Client: I have a target and an 84-residue minibinder. How does the starting design sit on it?

The target is a cyclic-phosphate processing receiver domain-containing protein from a marine sediment metagenome, possibly just one domain of it: MIKVFLDDMRIPSDIYSGDADTEWTLVFNVEEVKELLKKGNVSHLSLDNDLGLDESEGHTIVKWMIDNNIWPTEEIYVHSMNVVRATQMRADINRYYYCCVKIQREREGKIK

The starting binder is: NLKEQKEEAIEFLDKLQADSASESAIYKEFEENPDEEYDEEELSEDELFVYRMYKAGEGNYIPEEMIKDIAEHIENIEKLEKQQ

Here is the predicted structure of the unmutated complex.
């Protein structure tokens, strides 16, 4: 399982304390995130919104995850400093990931 | 552009407040009728989502802190506009 950090400018230690850089797989655009998510080995995903000039914005990956029902297995974080987009992403993650996917997985895991 | 950023933030805040109020109203109906059984196929998409939240013991998916963060962001944009 891998931890994925999406940002075109910063590294995990710019955002998180500790030795986070070596624990993360760094990606720079939405397409790299999609490829890793399709493999099914992403445990943690940390999202920025404002990426390279010619790149799709990071919030589009949240819609993609919803539309395809492909998610990290453990946690999704948002580290964007774009207040509106970060809040939009967190609200969508709350609605579609935590309340509909993660809670159901945990309840089924308790039975097994 | 501060004007565009402010307009976008205001529009988003209005949507977020409306969604939060709607979800809270639906949640309250479930709380007030705890013995009612619901056919999930007959619930709207929003009612079904809130029903699942209620059964899980979770609160509104839009915490008040999210609304406050956007309101503070708009205030900060307005302060920057006055400096121009």
């Amino acid at each position: 399982m891998i931890k994925v950090f999406l940002d075109d400018m910063r590294i995990p230690s710019d955002i998180y304390s500790g030795d986070a850089d070596t624990e993360w797989t760094l990606v720079f655009n939405v397409e790299e995130v999609k490829e890793l998510l399709k493999k099914g080995n992403v445990s943690h995903l940390s999202l920025d919104n404002d990426l390279g000039l010619d790149e799709s914005e990071g919030h589009t990956i949240v819609k993609w995850m919803i539309d395809n029902n492909i998610w990290p297995t453990e946690e999704i974080y948002v580290h964007s400093m774009n207040v509106v987009r970060a809040t939009q992403m967190r609200a969508d993650i709350n609605r579609y990931y935590y309340c509909c996917v993660k809670i159901q997985r945990e309840r089924e895991g308790k039975i097994k | 552009n501060l004007k565009e950023q402010k307009e976008e933030a205001i529009e988003f805040l209005d949507k977020l407040q409306a969604d939060s109020a709607s979800e809270s109203a639906i949640y309250k109906e479930f709380e007030e009728n705890p013995d009612e059984e619901y056919d999930e196929e007959e619930l709207s998409e929003d009612e079904l989502f809130v029903y699942r939240m209620y059964k899980a013991g979770e609160g509104n998916y839009i915490p008040e802190e999210m609304i406050k963060d956007i309101a503070e962001h708009i205030e900060n944009i307005e302060k920057l506009e006055k400096q121009q």

Consultant: The structures and binding effects I describe are computed, and however reasonable they look, none is measured. The binder's three helices meet a helical stretch of the target. From helix 1, E8 forms a salt bridge with target R85, and F12 rests on V84, T87 and Q88. From helix 2, F49 lies against target R95 and M53 against C99. That same R95 forms salt bridges with the binder's E23 and D46. From helix 3, M66 covers target T87, R90 and A91, I70 meets V83, V84 and T87, and H73 leans on V83.

Client: Is L16A a gain-of-affinity replacement?

Consultant: No, predicted affinity falls sharply. L16, in helix 1, only grazes target T87, yet with alanine there is no reliable bound pose. So light a contact hardly explains the loss, though the leucine may help support the binder's own fold.

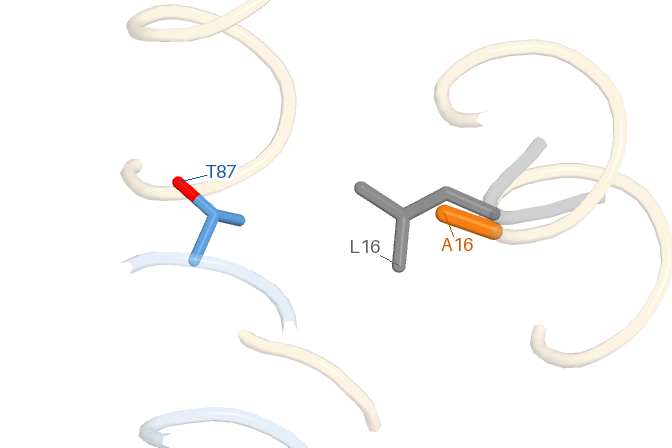
L16A beside target T87, with the old side chain in gray, the new one in orange and target residues in blue. Here and below, any dashes link polar atoms that lie close in one sampled model; only those that persist from model to model count as bonds in the text.

Client: Does F49M reduce the binder's affinity for the target?

Consultant: No, predicted affinity seems steady. Methionine lies against target R95 from helix 2, much as phenylalanine does. An arginine offers a hydrocarbon stem as well as a charge, and covering it apparently needs no aromatic ring. The starting sequence remains the working design, the one each variant is built on and compared with.

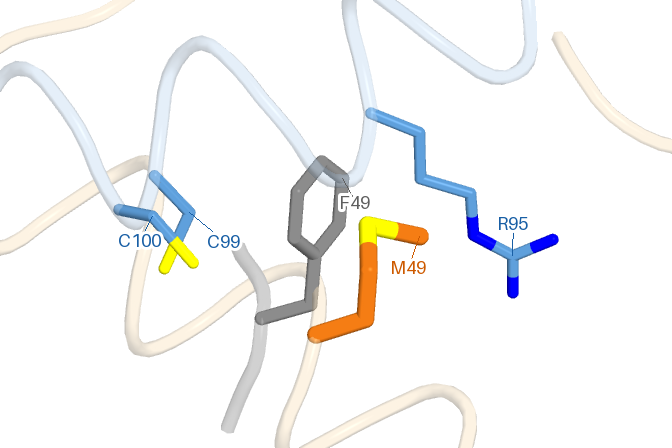
F49M with target R95, C99 and C100.

Client: I wonder whether H73M makes this a weaker binder.

Consultant: Yes, a far weaker one in the predictions. H73 in helix 3 rests on target V83, while the methionine variant has no dependable placement on the target. A nonpolar chain might seem a natural partner for valine, but that alone is evidently not enough.

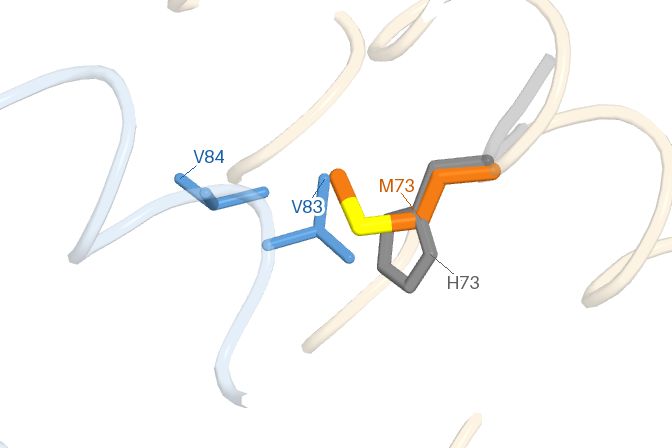
H73M laid onto the earlier design's pose, with target V83 and V84.

Client: Does A9L make the binder stick better?

Consultant: No, it makes computed binding much worse. A9 in helix 1 just brushes target V84, and with leucine no convincing complex emerges. My inference is that the space suits a methyl group and a larger side chain crowds it.

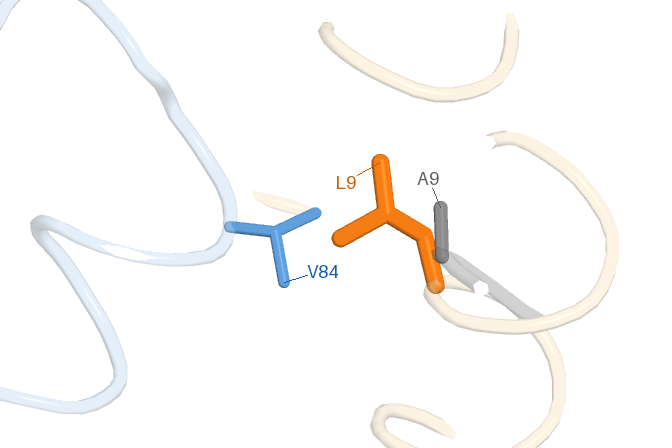
A9L laid onto the earlier design's pose, with target V84.

Client: How would binding shift with F12T?

Consultant: It would probably not shift much, going by the predictions. The helix 1 phenylalanine spans target V84, T87 and Q88, whereas threonine hydrogen-bonds to Q88. The binder's I70 also loses its packing against V83 and T87. The new bond may offset the lost packing, but the working design keeps F12.

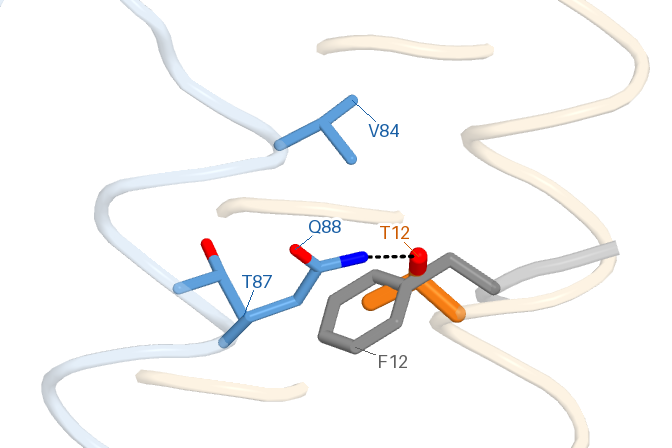
F12T with target V84, T87 and Q88.

Client: Suppose A9M were introduced. What would happen?

Consultant: Binding is expected to weaken greatly. Alanine's light touch on target V84 again gives way to an uncertain pose. Methionine is more flexible than leucine and fares similarly, which points to size as the difficulty.

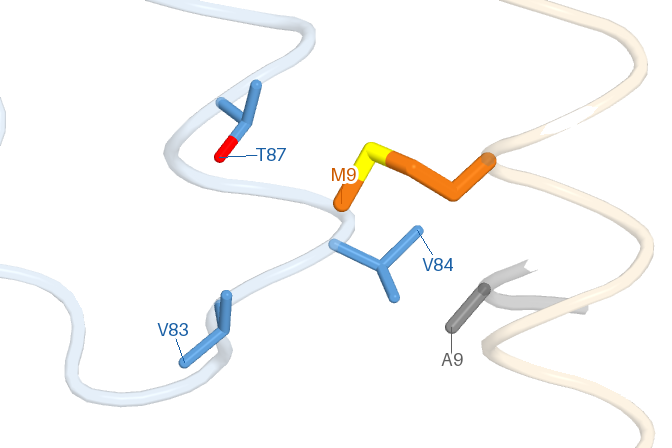
A9M with target V83, V84 and T87.

Client: Is F12N a gain-of-affinity replacement?

Consultant: No, it reduces predicted affinity. Asparagine still touches target V84 and hydrogen-bonds to T87, and the binder's E8 now rests on V84 too, but the ring's coverage of T87 and Q88 is gone. Since threonine holds level, whether a polar residue can stand in for the ring may depend on its shape and where its hydrogen bond lands.

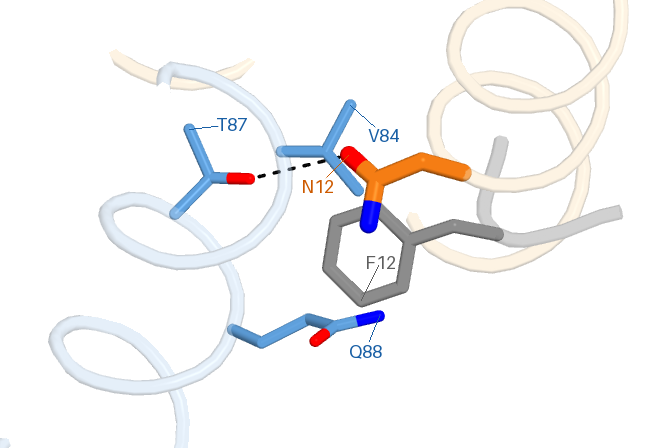
F12N with target V84, T87 and Q88.

Client: Does H73V reduce affinity?

Consultant: Yes, predicted affinity drops steeply. In place of histidine's contact with target V83, there is no trustworthy pose. Valine is short, branched and less comfortable in a helix, but helix-friendly methionine does badly too, so something particular to histidine may matter.

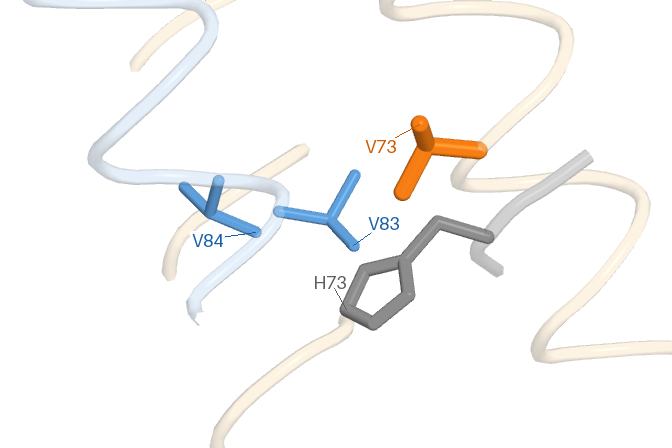
H73V with target V83 and V84.

Client: Can you tell me whether F49W makes a weaker binder?

Consultant: Yes, it is predicted to be weaker. Tryptophan keeps the contact with target R95 and extends to Y96. Touching more of the target brings no benefit here, perhaps because the larger ring system fits less easily than phenylalanine or methionine.

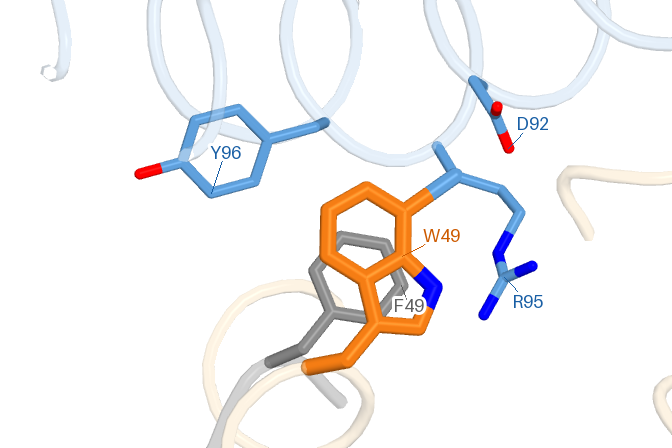
F49W with target D92, R95 and Y96, the old binder laid onto the new pose.

Client: What is your view of E45Y: does the binder stick better?

Consultant: No, modelled binding gets worse. E45 in helix 2 has only a glancing contact with target R95, and tyrosine settles against Y96 instead. Losing a negative charge near the arginine may cost more than the aromatic contact returns. Like F49W, this variant reaches Y96 without profit.

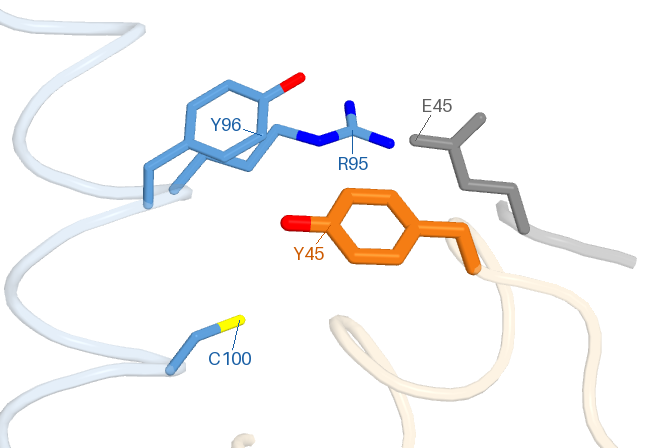
E45Y with target R95, Y96 and C100.

Client: How would binding shift if the binder took on M66H?

Consultant: It would likely weaken a great deal, according to the predictions. M66 in helix 3 lies across target T87, R90 and A91, and with histidine the binder finds no well-defined position. That patch offers methyl groups and an arginine stem, which probably suit a nonpolar side chain better than a polar ring.

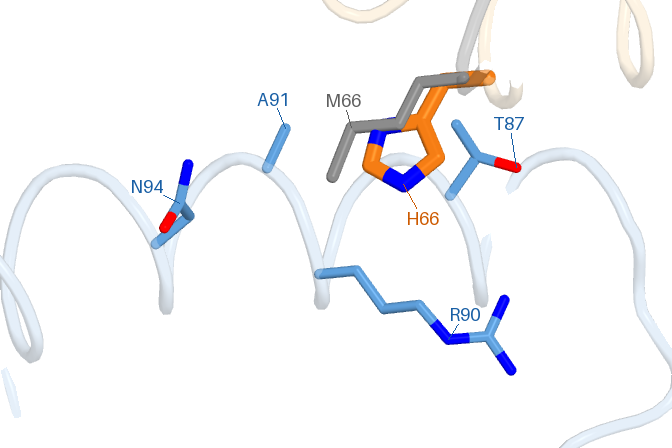
M66H with target T87, R90, A91 and N94.

Client: Suppose H73Q went in. What happens to binding?

Consultant: A large loss is predicted. Glutamine can mimic some of histidine's hydrogen bonding, yet the contact with target V83 again gives way to an unreliable pose. Methionine, valine and glutamine all lack the flat ring, so its shape may be what counts, although the contact alone doesn't explain such sensitivity.

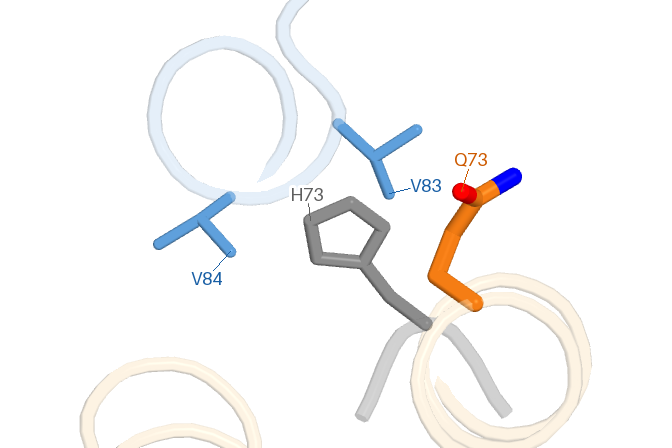
H73Q with target V83 and V84.

Client: Is M66F a gain-of-affinity replacement?

Consultant: Yes, predicted affinity improves. Phenylalanine covers the same target residues as methionine, T87, R90 and A91. A broad, rigid, nonpolar face plausibly fits them more snugly, and the contrast with histidine suggests that a ring alone is insufficient. M66F joins the working design.

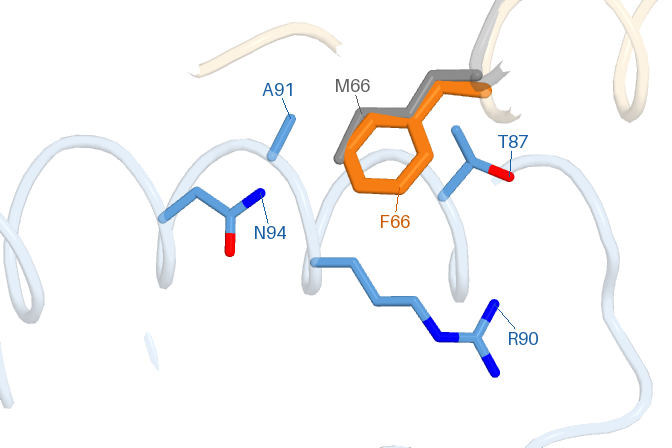
M66F with target T87, R90, A91 and N94.

Client: Does F49Q reduce the affinity of that design?

Consultant: No, computed affinity seems unchanged. In the working design F49 lies against target R95 and C99. Glutamine keeps both contacts and adds a hydrogen bond to R95. The position appears to accept medium-sized side chains, polar or not, and F49 stays.

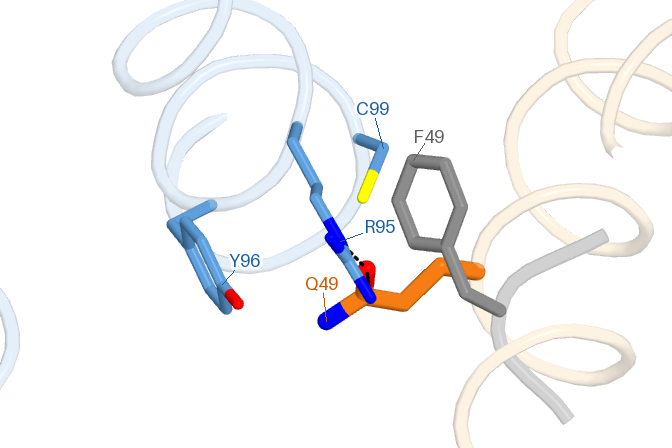
F49Q with target R95, Y96 and C99.

Client: I wonder whether F66D makes it a weaker binder.

Consultant: Yes, much weaker by prediction. Aspartate retains the contact with target T87 but gives up R90 and A91. The binder's Y61, in a loop, also loses its backbone hydrogen bond to target N94 and its packing against R95. Despite the positive R90 nearby, a short acidic side chain seems a poor substitute for nonpolar coverage.

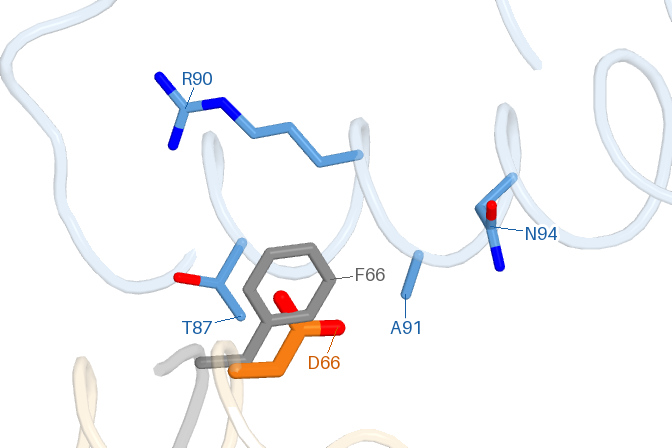
F66D with target T87, R90, A91 and N94.

Client: Does A56Y make the binder stick better?

Consultant: No, predicted binding stays roughly where it is. A56 in helix 2 skims target K102, while tyrosine reaches R107. This edge of the site seems to have room for bulk without rewarding it, so the alanine stays.

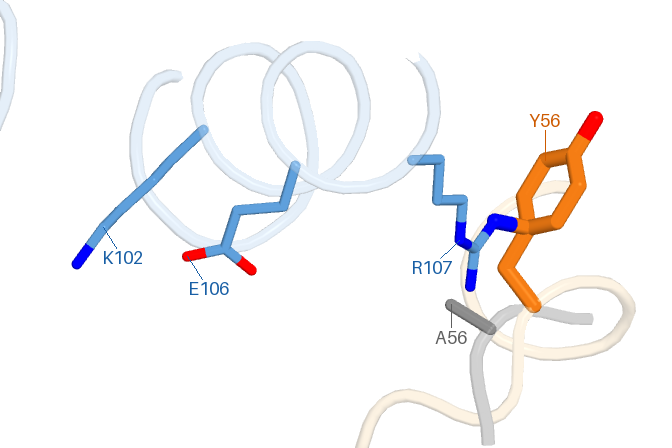
A56Y with target K102, E106 and R107.

Client: How would binding shift with E65S?

Consultant: It is predicted to strengthen. Neither glutamate nor serine at this helix 3 position makes a lasting contact with the target, so the contacts don't explain the gain. An indirect effect on the neighboring F66 is conceivable, but that is a guess. The working design now carries E65S/M66F.

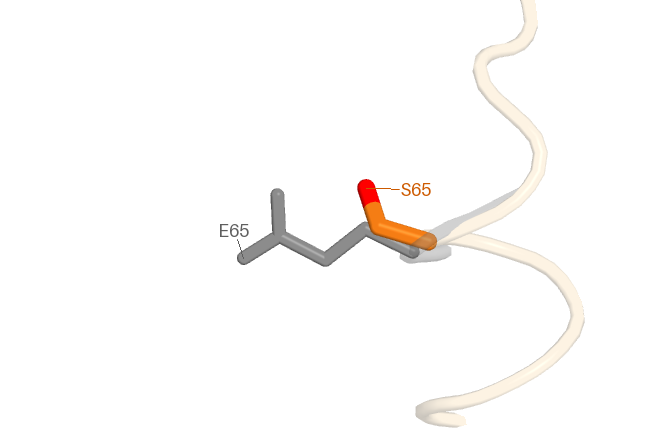
E65S, with no target residue close enough to be drawn.

Client: Suppose D19E were introduced. What would happen?

Consultant: Modelled binding would probably weaken. This helix 1 replacement keeps the charge and lengthens the side chain slightly, and neither form touches the target consistently. The binder's Y61 even gains a hydrogen bond to target R95, so the contacts leave the loss unexplained. D19 is retained.

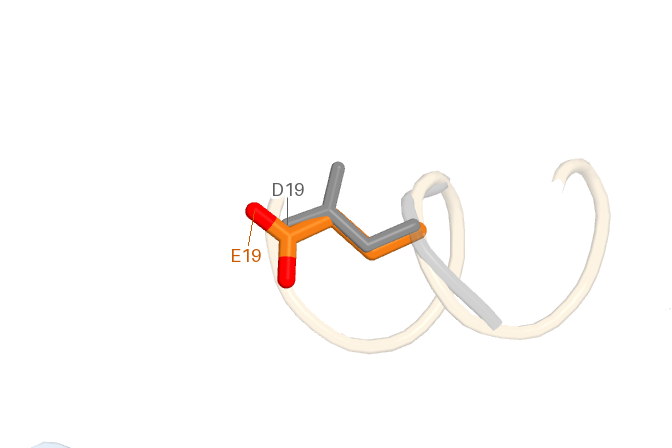
D19E, with no target residue near enough to show.

Client: Is E58K a gain-of-affinity replacement?

Consultant: No, predicted affinity goes down. E58, in a loop, scarcely reaches target I103, whereas lysine lies against it. The charge reversal may outweigh that added packing, since this end of the target is rich in lysine and arginine. The working design keeps E58.

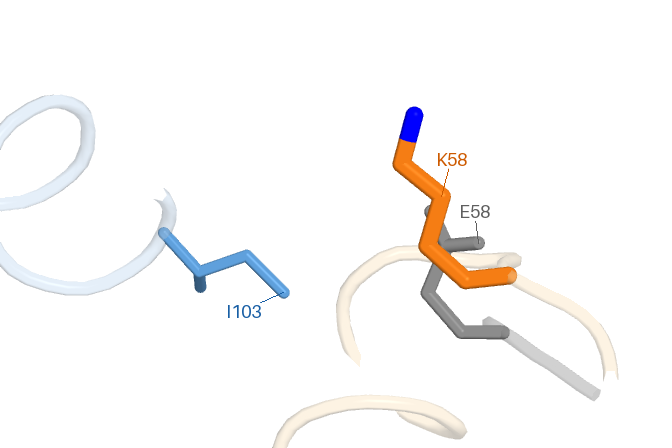
E58K with target I103.

Client: Which design comes out best overall?

Consultant: The one carrying E65S/M66F. It is predicted to bind far better than the starting design, and its interface is modelled with confidence.

Its sequence is: NLKEQKEEAIEFLDKLQADSASESAIYKEFEENPDEEYDEEELSEDELFVYRMYKAGEGNYIPESFIKDIAEHIENIEKLEKQQ

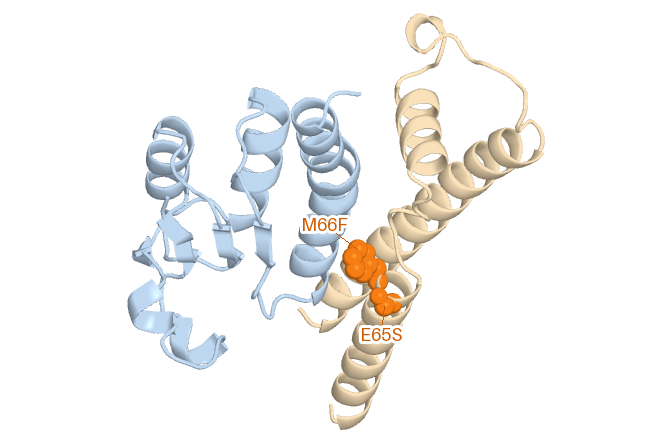
The whole final complex, with the target in pale blue, the binder in pale orange and the side chains changed by E65S/M66F as orange spheres.

Client: So what does this target want from a binder?

Consultant: The predictions favor close, largely nonpolar coverage of the target helix from V83 to A91. Binder position 66 does best with phenylalanine over T87, R90 and A91. I70 covers V83, V84 and T87, and position 73 prefers histidine against V83 to every alternative tried. F12 covers V84, T87 and Q88, where threonine can substitute but asparagine falls short.

Around that patch, the modelled interface pairs acidic residues with target arginines, E8 with R85 and D46 with R95. The binder's Y61 rests on A91, N94 and R95 and makes a backbone hydrogen bond to N94. Position 49, against R95 and C99, accepts phenylalanine or glutamine, and methionine holds level in the starting design. Serine is favored over glutamate at 65, for reasons that remain unclear.

The predictions argue against bulk at binder position 9, alanine at 16, histidine or aspartate at 66, and tryptophan at 49. They also favor leaving D19, E45 and E58 as they are. Reaching out to target Y96, I103 or R107 brings no predicted gain in these variants, whereas a better-suited side chain on the patch already covered does.